User: The target is a bacterial pyrimidine/purine nucleoside phosphorylase: MSEPTSTYANVTLDPRANVYFDGKCVSHNFHLADGTRKSAGVILPATLNFGTVAPEVMELHSGACRVRLAGGEDWTSYGAGDSFSVPGDSSFDIEVTEAVSYVCHYG

The starting binder is a nanobody: DVQLQASGGGSVQAGGSLRLSCVASQNLNKFNNIGWYRQVPGSQRERVALIQGRTTEYAGSVEGRFTISRDNAKNSIYLQMNNLKPEDSAVYYCRAIGGGSYWGQGTQVTVSS

The two are predicted to dock like this:
Amino acid sequence: MSEPTSTYANVTLDPRANVYFDGKCVSHNFHLADGTRKSAGVILPATLNFGTVAPEVMELHSGACRVRLAGGEDWTSYGAGDSFSVPGDSSFDIEVTEAVSYVCHYG
Amino acid sequence: DVQLQASGGGSVQAGGSLRLSCVASQNLNKFNNIGWYRQVPGSQRERVALIQGRTTEYAGSVEGRFTISRDNAKNSIYLQMNNLKPEDSAVYYCRAIGGGSYWGQGTQVTVSS
Repeated sequence: MSEPTSTYANVTLDPRANVYFDGKCVSHNFHLADGTRKSAGVILPATLNFGTVAPEVMELHSGACRVRLAGGEDWTSYGAGDSFSVPGDSSFDIEVTEAVSYVCHYG
Repeated sequence: DVQLQASGGGSVQAGGSLRLSCVASQNLNKFNNIGWYRQVPGSQRERVALIQGRTTEYAGSVEGRFTISRDNAKNSIYLQMNNLKPEDSAVYYCRAIGGGSYWGQGTQVTVSS
């Protein structure tokens, strides 16, 4: 897993947005020089359930939320500088209280 | 409540093509993953193709032959299946994920050699 970065240089950014949950979550895909795909996005205040296919790591850069993974009962609070992992073919509940900025890592 | 209605299955000879359709009762932008799965009797459903945002992914066994697409104006998900093989015979299900996991009723695809 690469180190978290505050900026990404020399990436290929897709200017067409991914729009989820009627705009409560919006992101853009980008690719590193080696072809690795990531996405950067915002989740607005809401309670949402995200499904996964590939494993994901959600790296948070701002905001406040709490997350409950599928199969668990406990909520965990996260903010800037935190990350959490979700298995593939799974889901998580996220309760956002202050708009979250994130980078999603796949695989 | 989310309803998914799949159609377009049928019988075809090996090498042929079919196009599956799935109509959702809600706007597809309400979901973060949509896709197609298939099931042979006695086995678990296997993922065939998915759309996550603007990204598509395929099972290795269908890559290069199947294409998943969506039409948001029609709340529809499609699977174009080309160069079909007998091992593609299965019941095909569309799926939407987000705020829950929702499945369409299956549509049978039968490929004869």

Where does it sit?

Advisor: Across the target's strands and neighbouring loops. CDR1 meets target Tyr20, Phe21 and Asp22, CDR2 reaches target Arg16, Arg37 and Val53, and CDR3 lies along target Asn49 to Gly51. All structures and binding outcomes here are computed, not measured. Numbering is sequential along each chain, without an antibody scheme.

User: If we swap in N32G, T55E and I97P, does the binder hold on differently?

Advisor: Yes, its predicted hold is far weaker. Binder Asn32 originally nestles against target Tyr20, Phe21 and Phe50, Thr55 hydrogen-bonds to target Asn29, and Ile97 rests on target Gly51. The variant cannot be placed reliably, and no single substitution can be blamed.

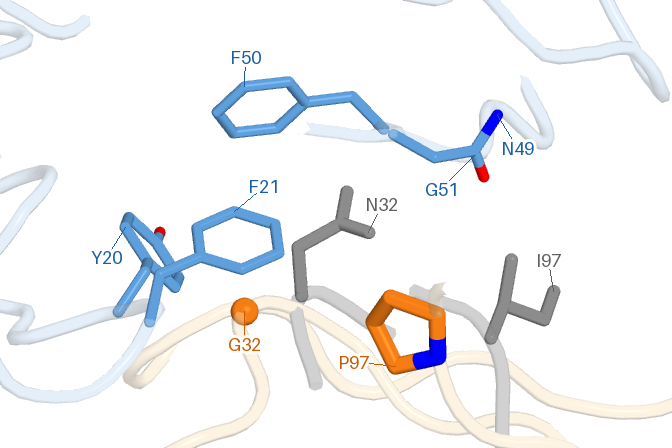
N32G and I97P near target Tyr20, Phe21 and Gly51, with old side chains gray, new ones orange and target residues blue. Only one of the repeated predictions is pictured each time, with dashes for its possible hydrogen bonds; some don't hold up in repeat predictions, and the text doesn't count them.

User: Say we engineer in F31M. Gain, loss or no real change?

Advisor: A predicted loss, with no dependable pose. Binder Phe31 only grazes target Tyr20, so direct contacts do not explain it.

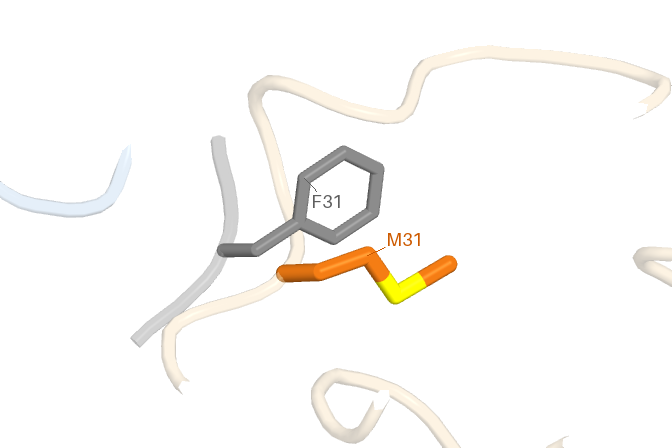
F31M, with no target residue near enough to draw.

User: Do N29R, N33F and R54L hurt or help?

Advisor: Neither, as modelled. Binder Arg29 adds a salt bridge to target Asp22, and Leu54 removes a like charge beside target Arg16, but Phe33 gives up a hydrogen bond to target Gly51. These effects may cancel, and the start remains the running best.

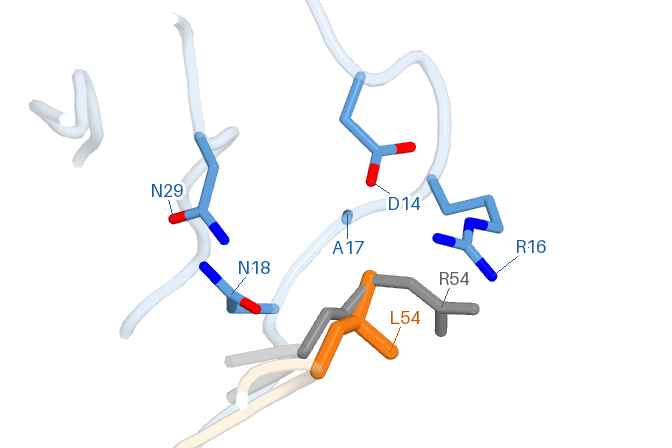
R54L beside target Arg16, Ala17 and Asn18.

User: Does G53D change the binder's hold?

Advisor: Yes, it is predicted to weaken. Binder Gly53 hydrogen-bonds through its backbone to target Tyr20, whereas the variant has no clear placement. There may be little room for a side chain.

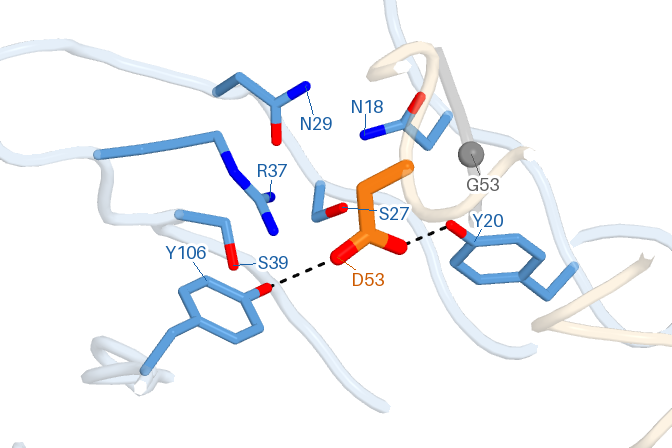
G53D near target Asn18 and Tyr20.

User: Is N32A a gain, a loss or neither?

Advisor: A computed loss, leaving the pose uncertain. Alanine probably cannot replace binder Asn32's fit against the target's aromatic rings or its hydrogen bond to the backbone of target Gly51.

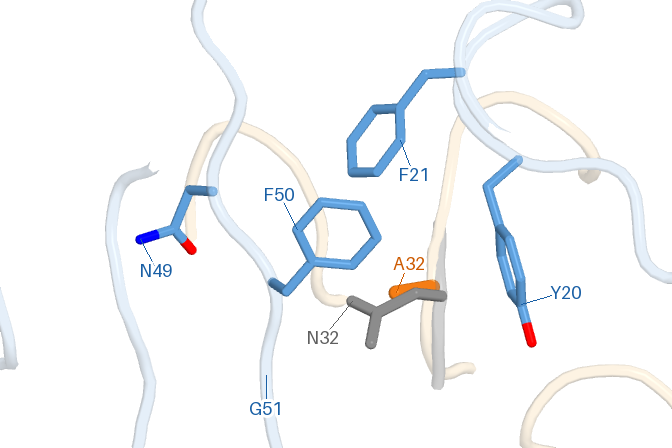
N32A near target Tyr20, Phe21 and Phe50.

User: Say whether F31Y, G53L and G98N hurt or help.

Advisor: They hurt predicted binding badly, and no convincing pose emerges. Binder Phe31 and Gly98 originally just brush the target. Leucine might crowd binder Gly53's spot by target Tyr20, though its effect is not isolated.

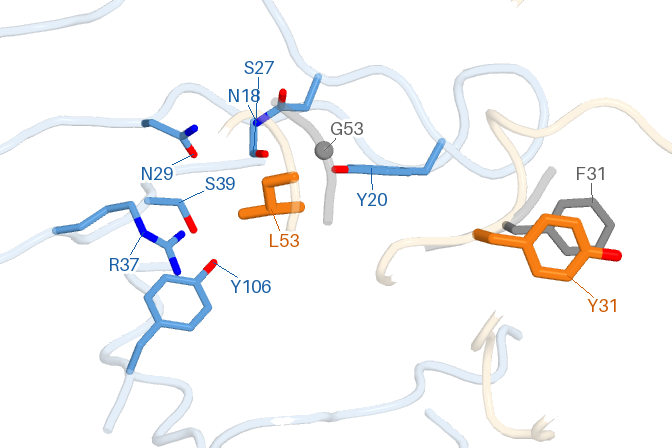
G53L and F31Y near target Asn18 and Tyr20.

User: With Q52M, T55D and G98I, does it hold on differently?

Advisor: Not really; predicted binding is similar. The binder shifts, losing hydrogen bonds from Gln52 to target Glu56 and from Thr55 to target Asn29, plus CDR1's links to target Asp22. Perhaps in compensation, binder Ile98 meets target Tyr20 and binder Tyr37 bonds to target Asp89. None is kept.

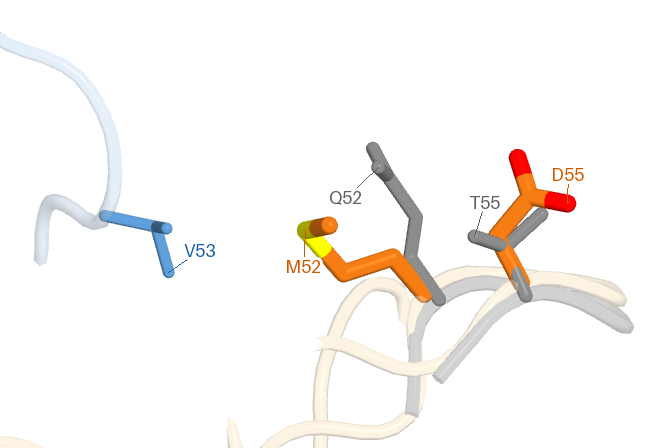
Q52M and T55D near target Val53, with the old binder laid onto the new pose.

User: Say we introduce N32D, N33S and G99K. Gain or loss?

Advisor: A large predicted loss. Binder Asn32 and Asn33 originally bond to target Gly51's backbone, and Gly99 pairs backbones with target Asn49. The variant has no trustworthy pose to show which substitution matters.

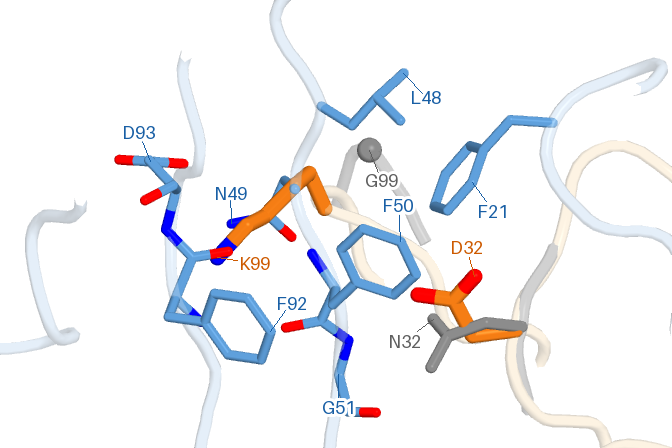
N32D and G99K laid onto the earlier pose, near target Phe21, Asn49 and Gly51.

User: Does G99N hurt or help?

Advisor: It helps greatly in the prediction and becomes the running best. Binder Asn99 keeps the backbone pairing with target Asn49, adds a hydrogen bond to that residue's backbone, and leans on target Phe21. Its amide seems to reinforce an existing anchor.

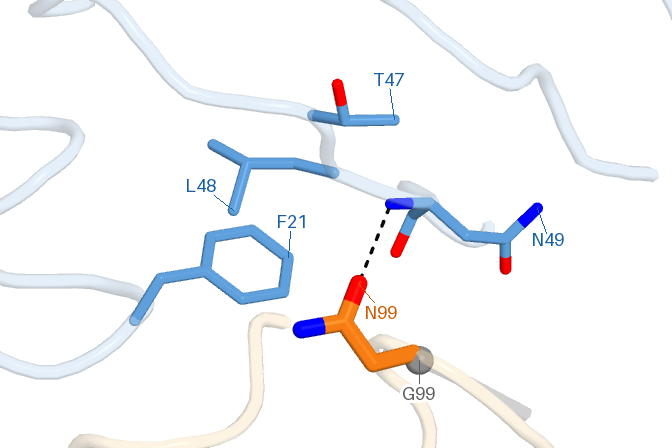
G99N beside target Phe21 and Asn49.

User: If we now swap in N33Q, R54D and N99W, does the hold change?

Advisor: Yes, the modelled hold is far weaker, with no settled pose. Binder Asp54 could in principle complement target Arg16, but Trp99 removes the useful amide and Gln33 lengthens a side chain bonded to target Gly51. Either might outweigh the charge match.

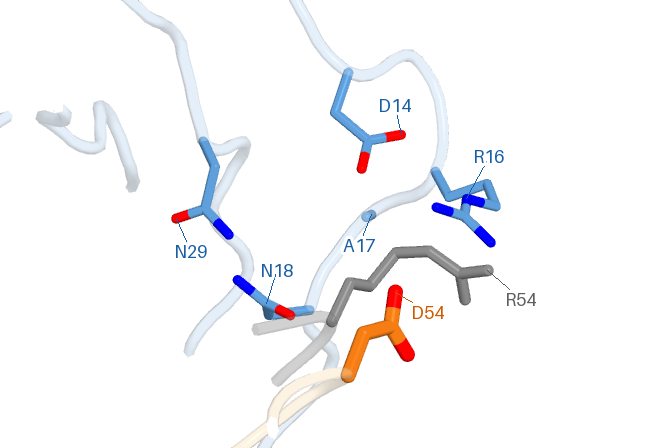
R54D near target Asp14 and Arg16.

User: Gain, loss or no change for K30E, N32V and G53N?

Advisor: A large computed loss, without a reliable placement. Binder Lys30's salt-bridge partner, target Asp22, would face a like charge, Val32 has no amide for target Gly51, and Asn53 adds bulk near target Tyr20. Any could contribute.

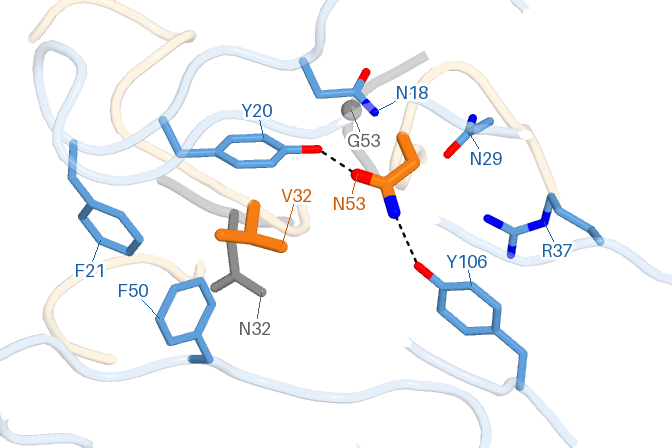
N32V and G53N near target Tyr20, Phe21 and Phe50.

User: Do N32D, G98T and G100P hurt or help?

Advisor: They help predicted binding, and all join the running best. Binder Asp32 preserves asparagine's contacts, Thr98 turns a light touch on target Asn49 into a hydrogen bond, and Pro100 makes no lasting contact. Binder Arg95 gains a salt bridge to target Asp89, while binder Asn29 trades its backbone pairing for a hydrogen bond to target Asp22. The credit belongs to the set.

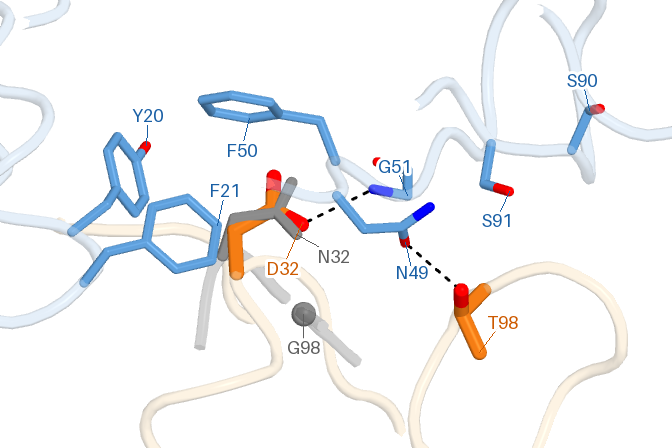
N32D and G98T near target Phe21, Asn49 and Ser91.

User: Do G53D, R54Y and T55N alter the hold?

Advisor: Yes, it is predicted to weaken sharply. Beforehand, binder Arg54 lies against target Arg16 and Ala17, and Thr55 bonds to target Asn29. The binder moves, none of the new residues keeps a stable contact, and its Asp32 leaves target Phe21 and Phe50.

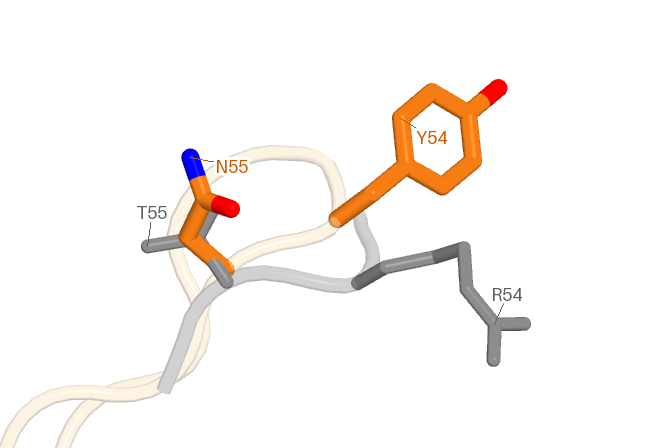
R54Y and T55N, with the old binder laid onto the new pose and no target residue near enough to draw.

User: Say we engineer in L50I. Gain or loss?

Advisor: A predicted gain, carried into the running best. Binder Ile50 sits against target Val53 as leucine does, and binder Asn33 gains packing on target Gly51. The different branching may improve the local fit.

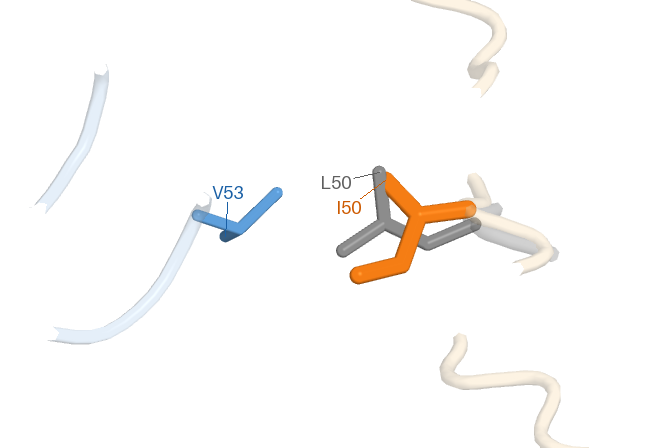
L50I beside target Val53.

User: Does K30S hurt or help?

Advisor: It hurts, as modelled. In this design, either side chain only skims target Phe21 and Asn49. Binder Glu57 loses its salt bridge to target Arg37, which the local contacts do not explain.

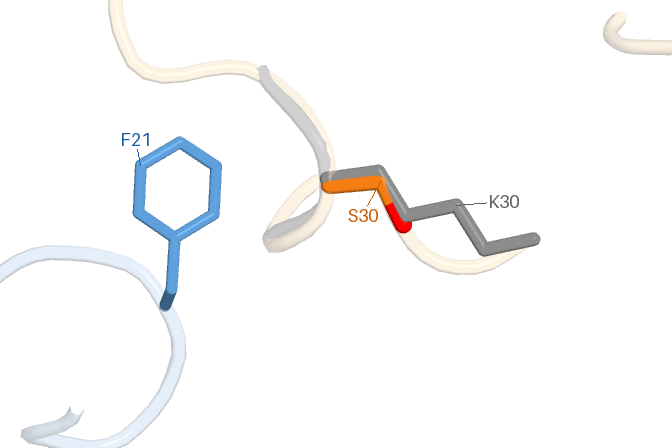
K30S near target Phe21.

User: With G53I, does it hold on differently?

Advisor: Yes, the expected hold is far weaker, with no clear pose. Binder Gly53 now lightly touches target Asn18 and Tyr20. Isoleucine may crowd them or disfavor a backbone turn that glycine allows.

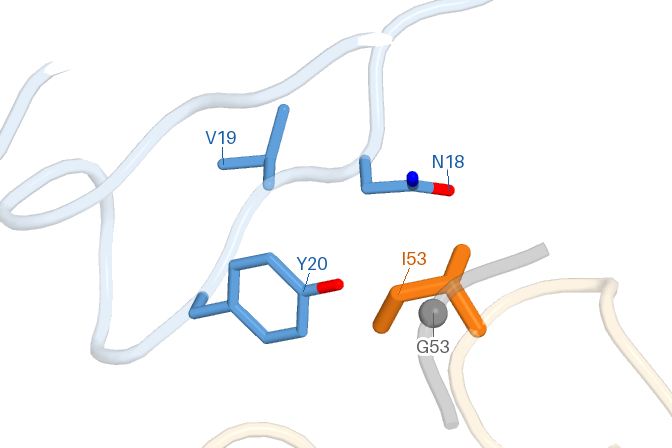
G53I near target Asn18, Val19 and Tyr20.

User: Are N33P, G53A and T55G a gain or a loss?

Advisor: A large predicted loss, and the placement is unresolved. Binder Pro33 and Gly55 lack the groups that bond to target Gly51 and Asn29, respectively, so Ala53 cannot take the blame alone.

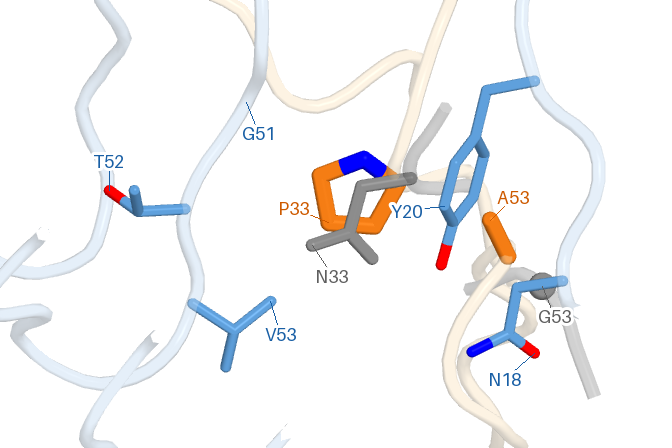
G53A and N33P laid onto the earlier pose, near target Tyr20 and Gly51.

User: Say whether T98H hurts or helps.

Advisor: Neither, by prediction, so threonine stays. Binder His98 rests against target Asn49 instead of hydrogen-bonding to it and target Ser91. A new bond from binder Gln52 to target Gly51's backbone may compensate.

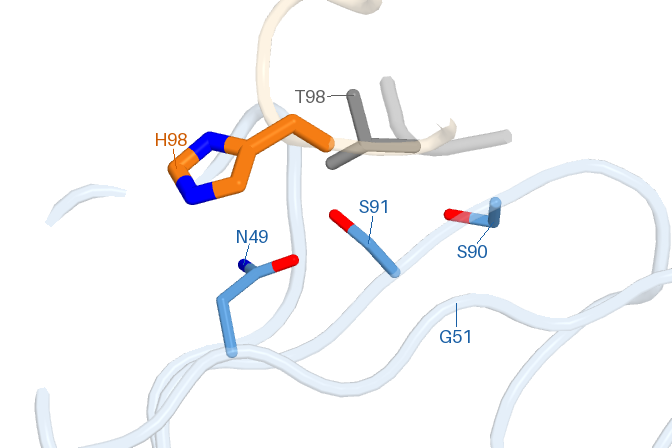
T98H near target Asn49 and Ser91.

User: Which design is best overall?

Advisor: The one carrying N32D, L50I, G98T, G99N and G100P. Its interface is confidently modelled, and it is predicted to bind far better than the start: DVQLQASGGGSVQAGGSLRLSCVASQNLNKFDNIGWYRQVPGSQRERVAIIQGRTTEYAGSVEGRFTISRDNAKNSIYLQMNNLKPEDSAVYYCRAITNPSYWGQGTQVTVSS

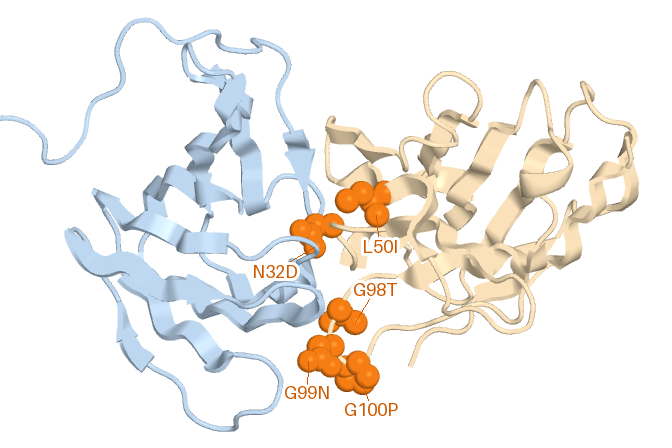
The final complex, target pale blue and binder pale orange, with substituted side chains as orange spheres.

User: What does this target want from a binder?

Advisor: The predictions favor compact polar side chains along the target's strands. Binder Asn99 gives the largest isolated gain, first meeting target Phe21 and Asn49 but finally lying by target Ala70, Ser90 and Ser91. Binder position 98 accepts threonine or histidine beside target Asn49. Binder position 32 suits asparagine, or aspartate alongside the CDR3 substitutions, fitting against the target's aromatic rings and joining binder Asn33 in bonding to target Gly51.

They also favor hydrophobic binder Ile50 on target Val53, in an interface with salt bridges from binder Glu57 to target Arg37 and binder Arg95 to target Asp89. They disfavor F31M, K30S and N32A, and most consistently any replacement of binder Gly53: every design with a side chain there fares worse.